# Substitutions in a nanobody designed against a DUF3168 protein

The target is a DUF3168 domain-containing protein from Moraxellaceae.

Target sequence, possibly a single domain: MNAKKLICQTLRPLVNGRVYPVQVPENSKAAVDGKSYIIYTDAATQPQTSNDGYEGHEYGLYQIDVYSPSYETTDELMMQVINALNNIKAEIGSRQSIPDPNPKLYRQTLDIHVWGTTF

Starting nanobody, numbered sequentially: QVQLQESGGGLVEAGGSLRLSCLGSGLISSLKSVGWFRQAPGKEREFVASIRMRDGNTNYADSVKGRFTISRDNAKNTVYLQMSSLKPEDTAVYYCAGLDDGFNLVWGQGTQVTVSS

This is the structural model for those sequences.
């Protein structure tokens, strides 16, 4: 099972399947209206300073964004996300609240790393 | 910043054993976790095994479970991959990678493992 599939499978139960890569697709925007949802995004790793010529995908680093209509629900959902990711042995990094341009949405972001079986 | 260097690769007959080492230039115990990856010619790099430095918890790819063991030796500043019951399919360049406190992945240069039938 690759890391993206594992993350998605782990997080889907928390938000009734509203987990999306990168952005909410146009055909799903009605489904998330007024509801909590989760976005996951591949994070680029930094190049090694002393190793030129390595070419490969840097896998396992993700940013998880939790969106919700209220601050308290967003905070509670992020704690559920952290607990679920700990159960799959993810490394948990920085957590931040980030203002969203839509004033009816609250957003928190989380950096994680997941060692996958394939990339 | 910790830098990683693999060693221990080489030619081995099928069914044989080999131990790879991942040596840190700084304290390897300062990393959050260390993993081994491998890349065969013409294939994508795949996960092999990982160890969480805080508690020693390990994880393995299904293809290597029961044959490979990841471990660490803090006194030698090294993470090991013990490979047993090697198959020609295990032939690859093996890379160690570390996740640092800043959540950056650092990679070694790789070591070649060749398993002959």
């Amino acid at each position: 099972m690759n890391a993206k599939k594992l993350i998605c499978q782990t997080l889907r139960p928390l938000v009734n399947g509203r987990v999306y890569p990168v952005q909410v697709p146009e055909n799903s925007k009605a489904a998330v209206d007024g509801k909590s949802y989760i976005i996951y995004t591949d994070a680029a790793t930094q190049p090694q300073t002393s190793n030129d010529g390595y070419e490969g995908h840097e896998y396992g680093l993700y940013q998880i964004d939790v969106y919700s209509p209220s601050y308290e629900t967003t905070d509670e959902l992020m704690m559920q996300v952290i607990n679920a990711l700990n159960n799959i042995k993810a490394e948990i990094g920085s957590r931040q609240s980030i203002p969203d341009p839509n004033p009816k949405l609250y957003r928190q972001t989380l950096d994680i790393h997941v060692w996958g079986t394939t990339f | 910043q910790v830098q990683l260097q693999e060693s221990g690769g080489g030619l081995v007959e099928a069914g044989g054993s080999l131990r790879l080492s991942c040596l840190g230039s700084g304290l390897i115990s300062s990393l959050k976790s260390v993993g081994w990856f491998r890349q065969a010619p013409g294939k994508e790099r795949e996960f092999v095994a990982s160890i969480r430095m805080r508690d020693g918890n390990t994880n393995y790819a299904d293809s290597v479970k029961g044959r490979f063991t990841i471990s660490r030796d803090n006194a030698k500043n090294t993470v090991y991959l013990q490979m047993s019951s090697l198959k020609p399919e295990d032939t690859a360049v093996y890379y160690c990678a570390g996740l640092d406190d800043g959540f950056n992945l650092v990679w070694g240069q790789g070591t070649q493992v060749t398993v002959s039938s």

Every structure and binding effect described here is a computational prediction, not a measurement.

## 1. K32N and L105P

Would K32N with L105P help or hurt the interaction with the target?

Prediction: Hurt. The binder's Lys32, in CDR1, only grazes the target's Glu91 and Ile92, while its CDR3 Leu105 rests against the target's Leu61 and Trp115. The variant has no reliable pose. Proline may distort the loop, though the lost positive charge could also matter. The starting sequence remains the working design.

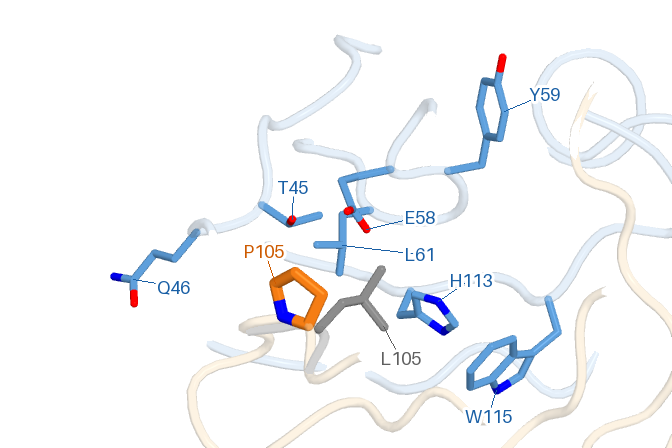
L105P overlaid on the earlier pose near the target's Leu61 and Trp115, with the old side chain gray, the new one orange and target residues blue. In every panel, a dashed line is a polar contact in that particular model; the text follows the consensus of the predictions, so the two can differ.

## 2. R52E and V106S

Could R52E with V106S weaken the interaction?

Prediction: Yes, it likely does. The binder's Arg52, in CDR2, forms a salt bridge with the target's Glu91; its CDR3 Val106 makes no lasting contact. No dependable pose emerges. Placing one acid opposite another is the likelier cause, though untested alone. Both substitutions are dropped.

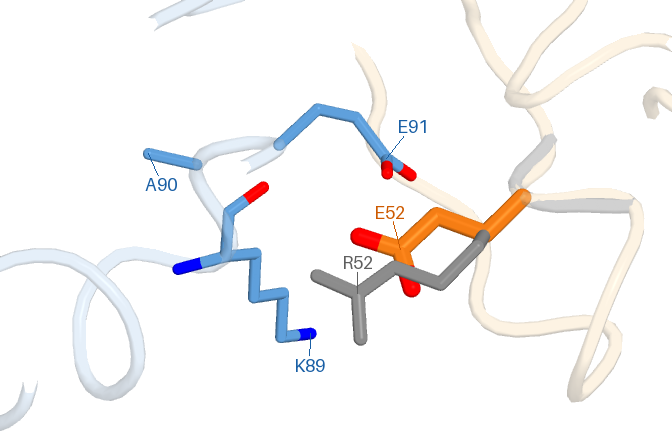
R52E overlaid on the earlier pose, near the target's Lys89 and Glu91.

## 3. L99T and F103Y

Would L99T with F103Y compromise the binder's hold?

Prediction: Yes, probably. In CDR3, Leu99 touches the target's Glu91 and His113, and Phe103 lies across target strand residues Leu61, Glu91 to Gly93 and Asp111 to His113. Both replacements add a hydroxyl, perhaps unwelcome in this packing, and the model cannot place the variant confidently. Neither is kept.

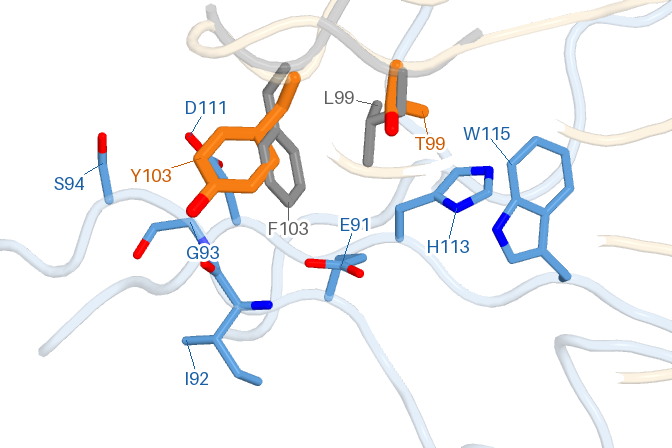
F103Y and L99T overlaid on the earlier pose, near the target's Glu91, Ile92 and His113.

## 4. K32R, N57D and G102R

Do K32R, N57D and G102R make this a better binder?

Prediction: Yes, they do. The pose shifts, and the binder's Arg32 gains a salt bridge to the target's Glu91 and a hydrogen bond to its Ile92 backbone. In CDR2, Asp57 turns asparagine's hydrogen bond with the target's Lys89 into a salt bridge. CDR3 position 102 has no stable contact before or after. Charge pairing plausibly helps, but the credit cannot be divided. This becomes the working design.

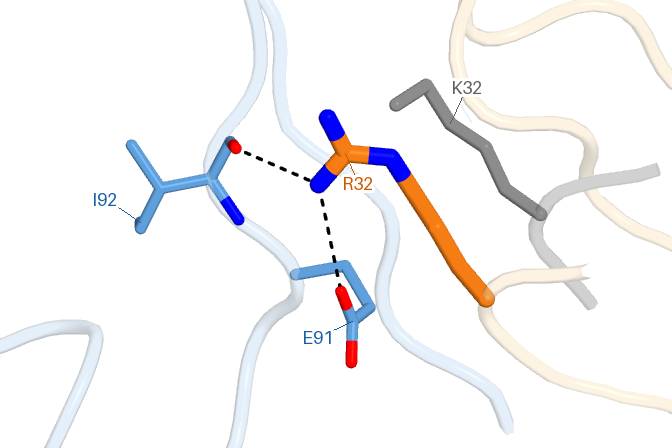
K32R beside the target's Glu91 and Ile92.

## 5. I28T and N59Q

Is the variant with I28T and N59Q a stronger binder than the working design?

Prediction: Yes, stronger. The binder's CDR2 Asn59 only brushes the target's Trp115 and Gly116, whereas the longer glutamine reaches its Lys89. The binder's Leu105 also regains contact with Trp115. CDR1 position 28 has no steady contact either way, although an indirect contribution is possible. Both substitutions carry forward.

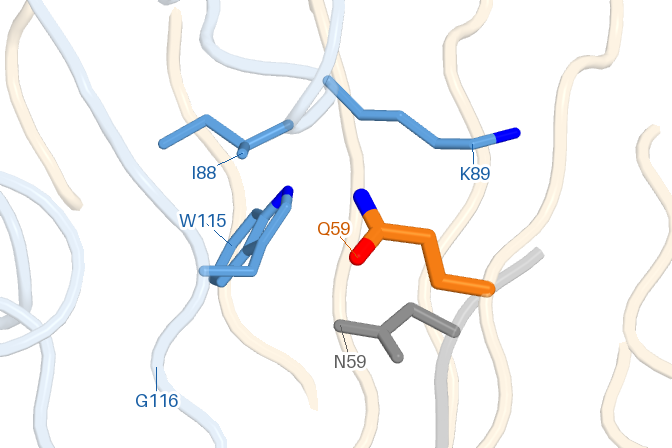
N59Q near the target's Lys89, Trp115 and Gly116.

## 6. Q59F, L99V and F103Y

Would Q59F, L99V and F103Y help or hurt the interaction?

Prediction: Hurt, badly. The binder's Gln59, against the target's Lys89, becomes a bulky ring, Leu99 shortens beside the target's His113, and Phe103 gains a hydroxyl. No reliable pose remains, and with three contacts altered, blame is unclear. The working design stands.

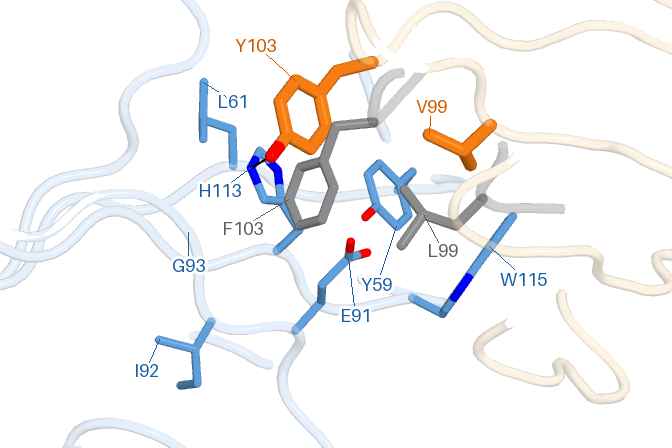
F103Y and L99V near the target's Glu91, Ile92 and His113.

## 7. N104T

Could N104T weaken the interaction?

Prediction: Unlikely; it should stay similar. Neither asparagine nor threonine at this CDR3 position engages the target consistently, which may explain the tolerance. Asn104 stays.

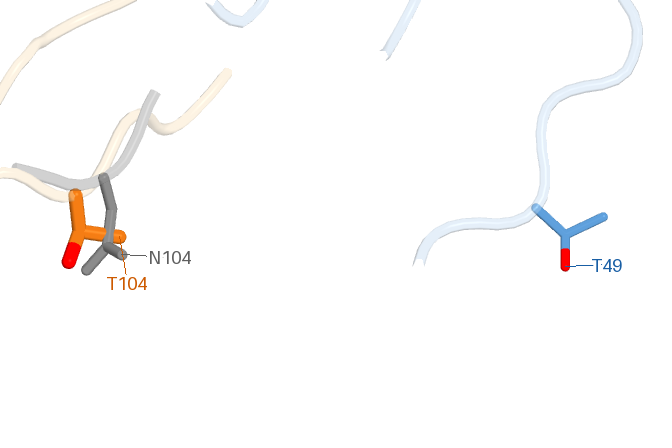
N104T near the target's Thr49.

## 8. F103Y

Would F103Y alone compromise the binder's hold?

Prediction: Yes, severely. The binder's Phe103 covers the target's strands around Ile92 and His113; with tyrosine, the pose becomes uncertain. A single hydroxyl is enough, suggesting a site that suits a wholly nonpolar ring. It could also account for much of the loss in variants 3 and 6. Phenylalanine stays.

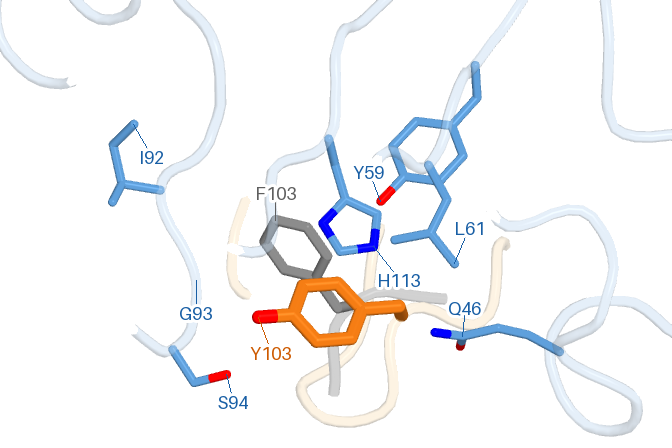
F103Y near the target's Leu61, Ile92, Gly93 and His113.

## 9. G35Q, R52L and L99M

Do G35Q, R52L and L99M make this a better binder?

Prediction: No, a much worse one. The binder's Gly35, in CDR1, skims the target's Trp115, so glutamine may crowd it. Leu52 cannot keep arginine's salt bridge to the target's Glu91, and Met99 reshapes the side chain facing its His113. Without a trustworthy pose, these possibilities cannot be separated. All are dropped.

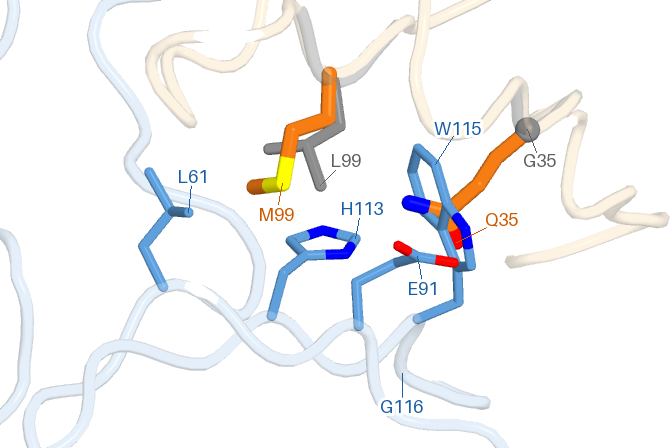
L99M and G35Q overlaid on the earlier pose, near the target's Glu91, His113 and Trp115.

## 10. G35W, F103Y and N104S

Is the variant with G35W, F103Y and N104S stronger than the working design?

Prediction: No, far weaker. The model finds no convincing placement. Tryptophan adds considerable bulk where the binder's Gly35 skirts the target's Trp115, while Ser104 replaces a residue without steady contacts. Since F103Y is damaging by itself, we learn little about its companions. None is kept.

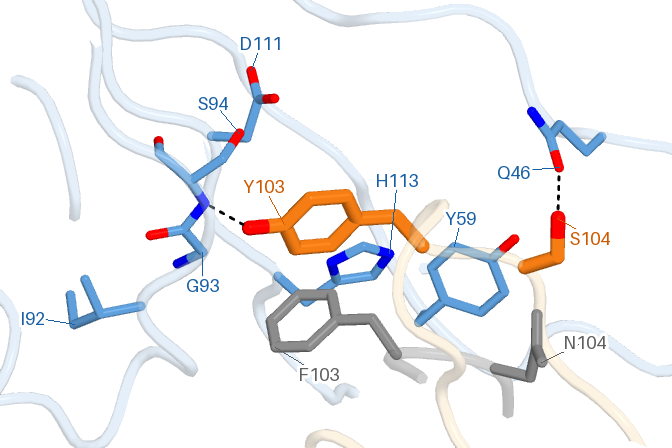
F103Y and N104S near the target's Ile92, Gly93 and His113.

## 11. S33I, Q59D and F103N

Would S33I, Q59D and F103N help or hurt the interaction?

Prediction: Hurt, greatly. In CDR1, isoleucine lacks the hydroxyl of Ser33, which hydrogen-bonds to the target's Trp115. Asp59 could in principle pair with the target's Lys89, but small, polar Asn103 is a poor stand-in for a broadly packed ring. No reliable pose shows which change matters most, and the variant is discarded.

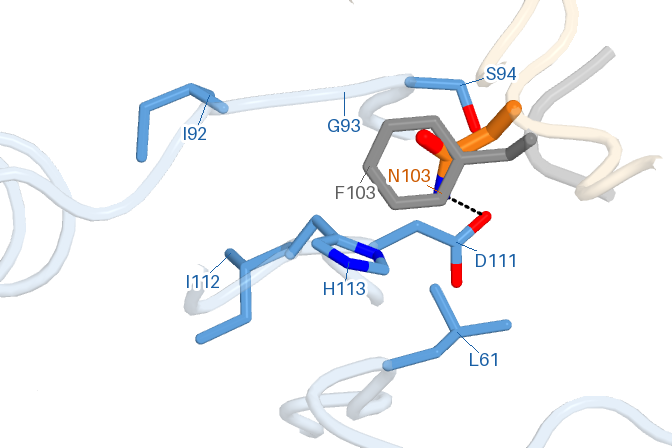
F103N near the target's Ile92, Gly93 and His113.

## 12. D57T, Q59N and F103Y

Could D57T, Q59N and F103Y weaken the interaction?

Prediction: Yes, sharply. The binder's Thr57 gives up the charge paired with the target's Lys89, and Asn59 shortens the other contact with that lysine. The pose is again uncertain, but F103Y could explain that unaided. The working design is unchanged.

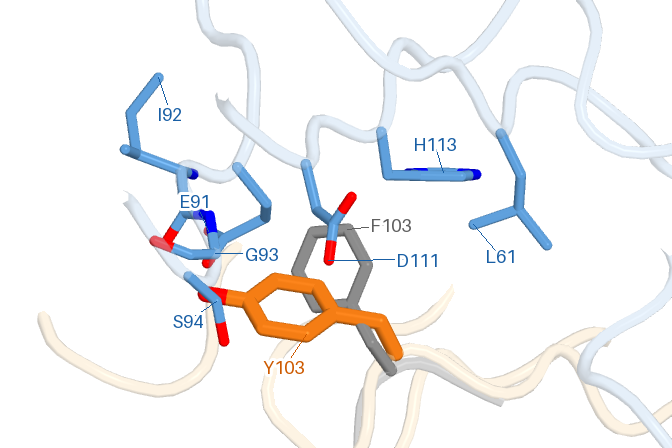
F103Y overlaid on the earlier pose, near the target's Leu61, Ile92 and His113.

## 13. V34N and T58K

Would V34N with T58K compromise the binder's hold?

Prediction: Yes, probably. CDR1 position 34 only grazes the target's Trp115 either way, and CDR2 position 58 loses a faint contact with its Lys89. Elsewhere, the binder's Arg52 loses its salt bridge to Glu91, and its Leu105 leaves the target's Tyr59. Polar Asn34 may unsettle the fold, or Lys58 may repel Lys89. Neither is kept.

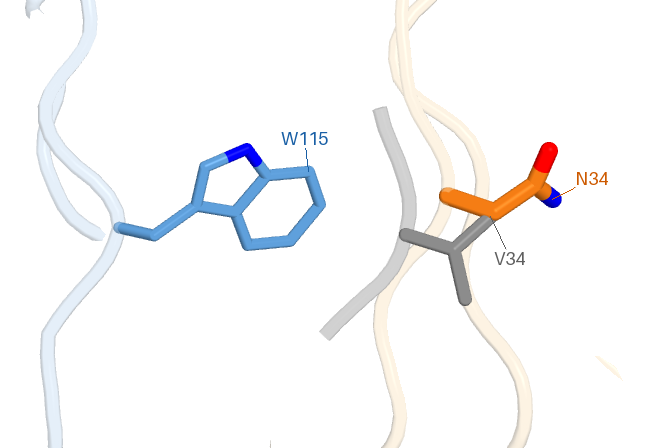
V34N beside the target's Trp115.

## 14. D100T

Does D100T make this a better binder?

Prediction: Yes, a far better one. Neither aspartate nor threonine at this CDR3 position holds a target contact. The gains appear in the binder's framework: Arg45 meets the target's Phe119, and Trp107 settles against its Gly56, hydrogen-bonding to the backbone. Removing the charge may let CDR3 sit differently, but the contacts do not reveal how. This becomes the working design.

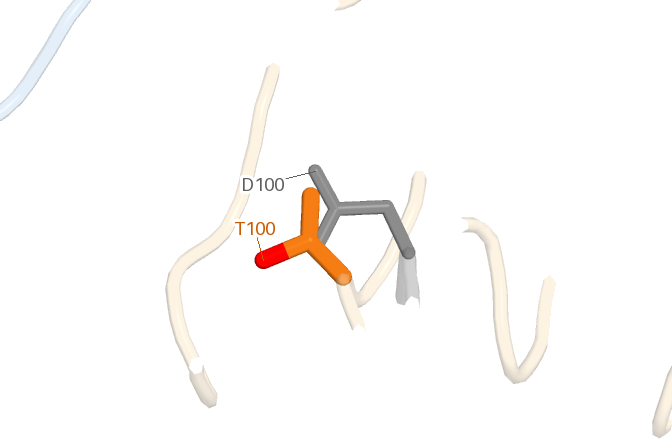
D100T, with no target residue close enough to draw.

## 15. F103A

Is the F103A variant stronger than the working design?

Prediction: No, much weaker. The binder's Phe103 spans the target's Glu91 to Gly93 and Asp111 to His113. A methyl group cannot cover that surface, which probably explains why no dependable pose survives. Phenylalanine is retained.

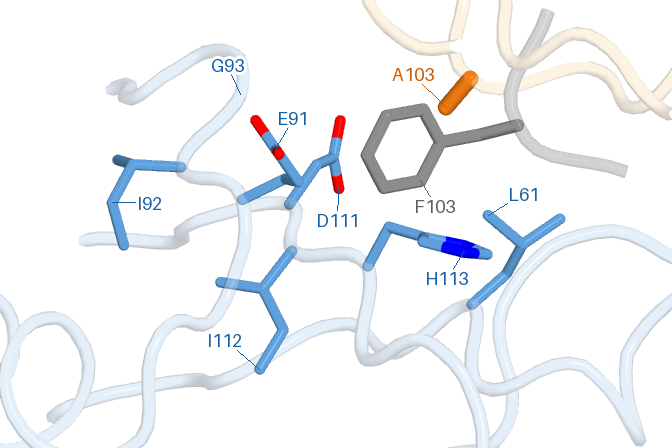
F103A near the target's Ile92, Gly93 and His113.

## 16. S50A and F103Y

Would S50A with F103Y help or hurt the interaction?

Prediction: Hurt, substantially. In CDR2, Ala50 touches the target's Trp115 as serine does. The binder's Tyr103 hydrogen-bonds to the backbone of the target's Ile92 and Gly93 and touches Leu61, but loses Glu91 and Asp111. The binder's Ser33 switches its hydrogen bond from Trp115 to Glu91, and both the Arg52 salt bridge and the Trp107 hydrogen bond disappear. Accommodating tyrosine may cost more than its new bonds repay, though S50A could contribute. Both are dropped.

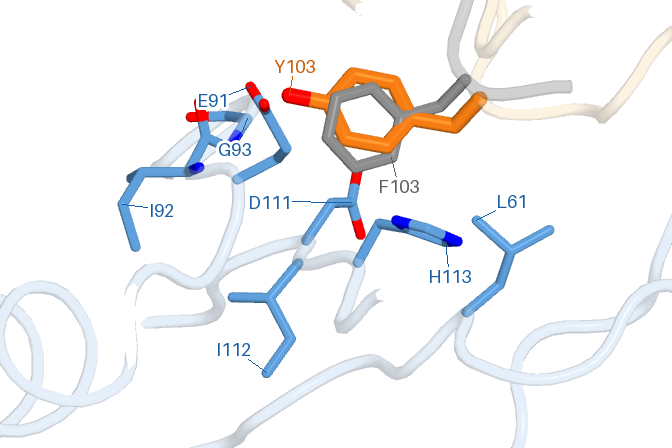
F103Y near the target's Ile92, Gly93 and His113.

## What the target wants

The best design is variant 14, carrying I28T, K32R, N57D, N59Q, D100T and G102R. It is predicted to bind far better than the start, with a confidently modelled interface.

Final sequence: QVQLQESGGGLVEAGGSLRLSCLGSGLTSSLRSVGWFRQAPGKEREFVASIRMRDGDTQYADSVKGRFTISRDNAKNTVYLQMSSLKPEDTAVYYCAGLTDRFNLVWGQGTQVTVSS

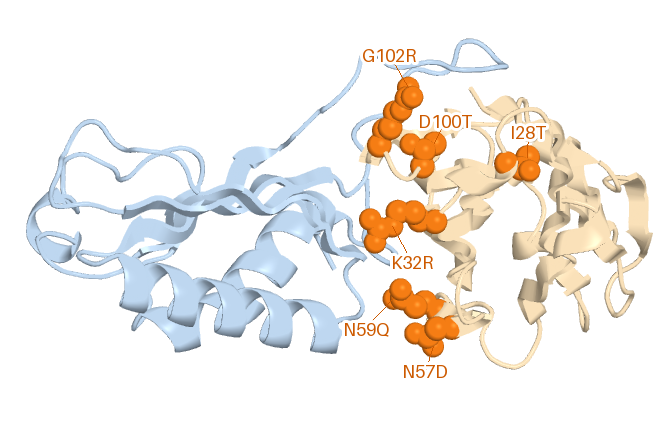
The final complex, with the target pale blue, the binder pale orange and side chains that differ from the start as orange spheres.

The predictions favor phenylalanine at binder position 103, against the target's strands, with Leu99 alongside on its Glu91 and His113. They favor matched charges: binder Arg32 and Arg52 facing Glu91, and binder Asp57, supported by Gln59, facing Lys89.

The binder's small Ser33 and Ser50 and aromatic Phe37 and Phe47 surround the target's Trp115. Binder Leu105 covers the target's Tyr59, while Arg45 and Trp107 reach its Phe119. At binder position 100, neutral threonine is strongly favored over aspartate, despite making no steady contact.

Above all, the predictions argue against tyrosine or alanine at binder position 103. Less certainly, since these changes never come alone, they discourage losing Arg52 or Leu99, adding bulk at 35, and placing proline at 105.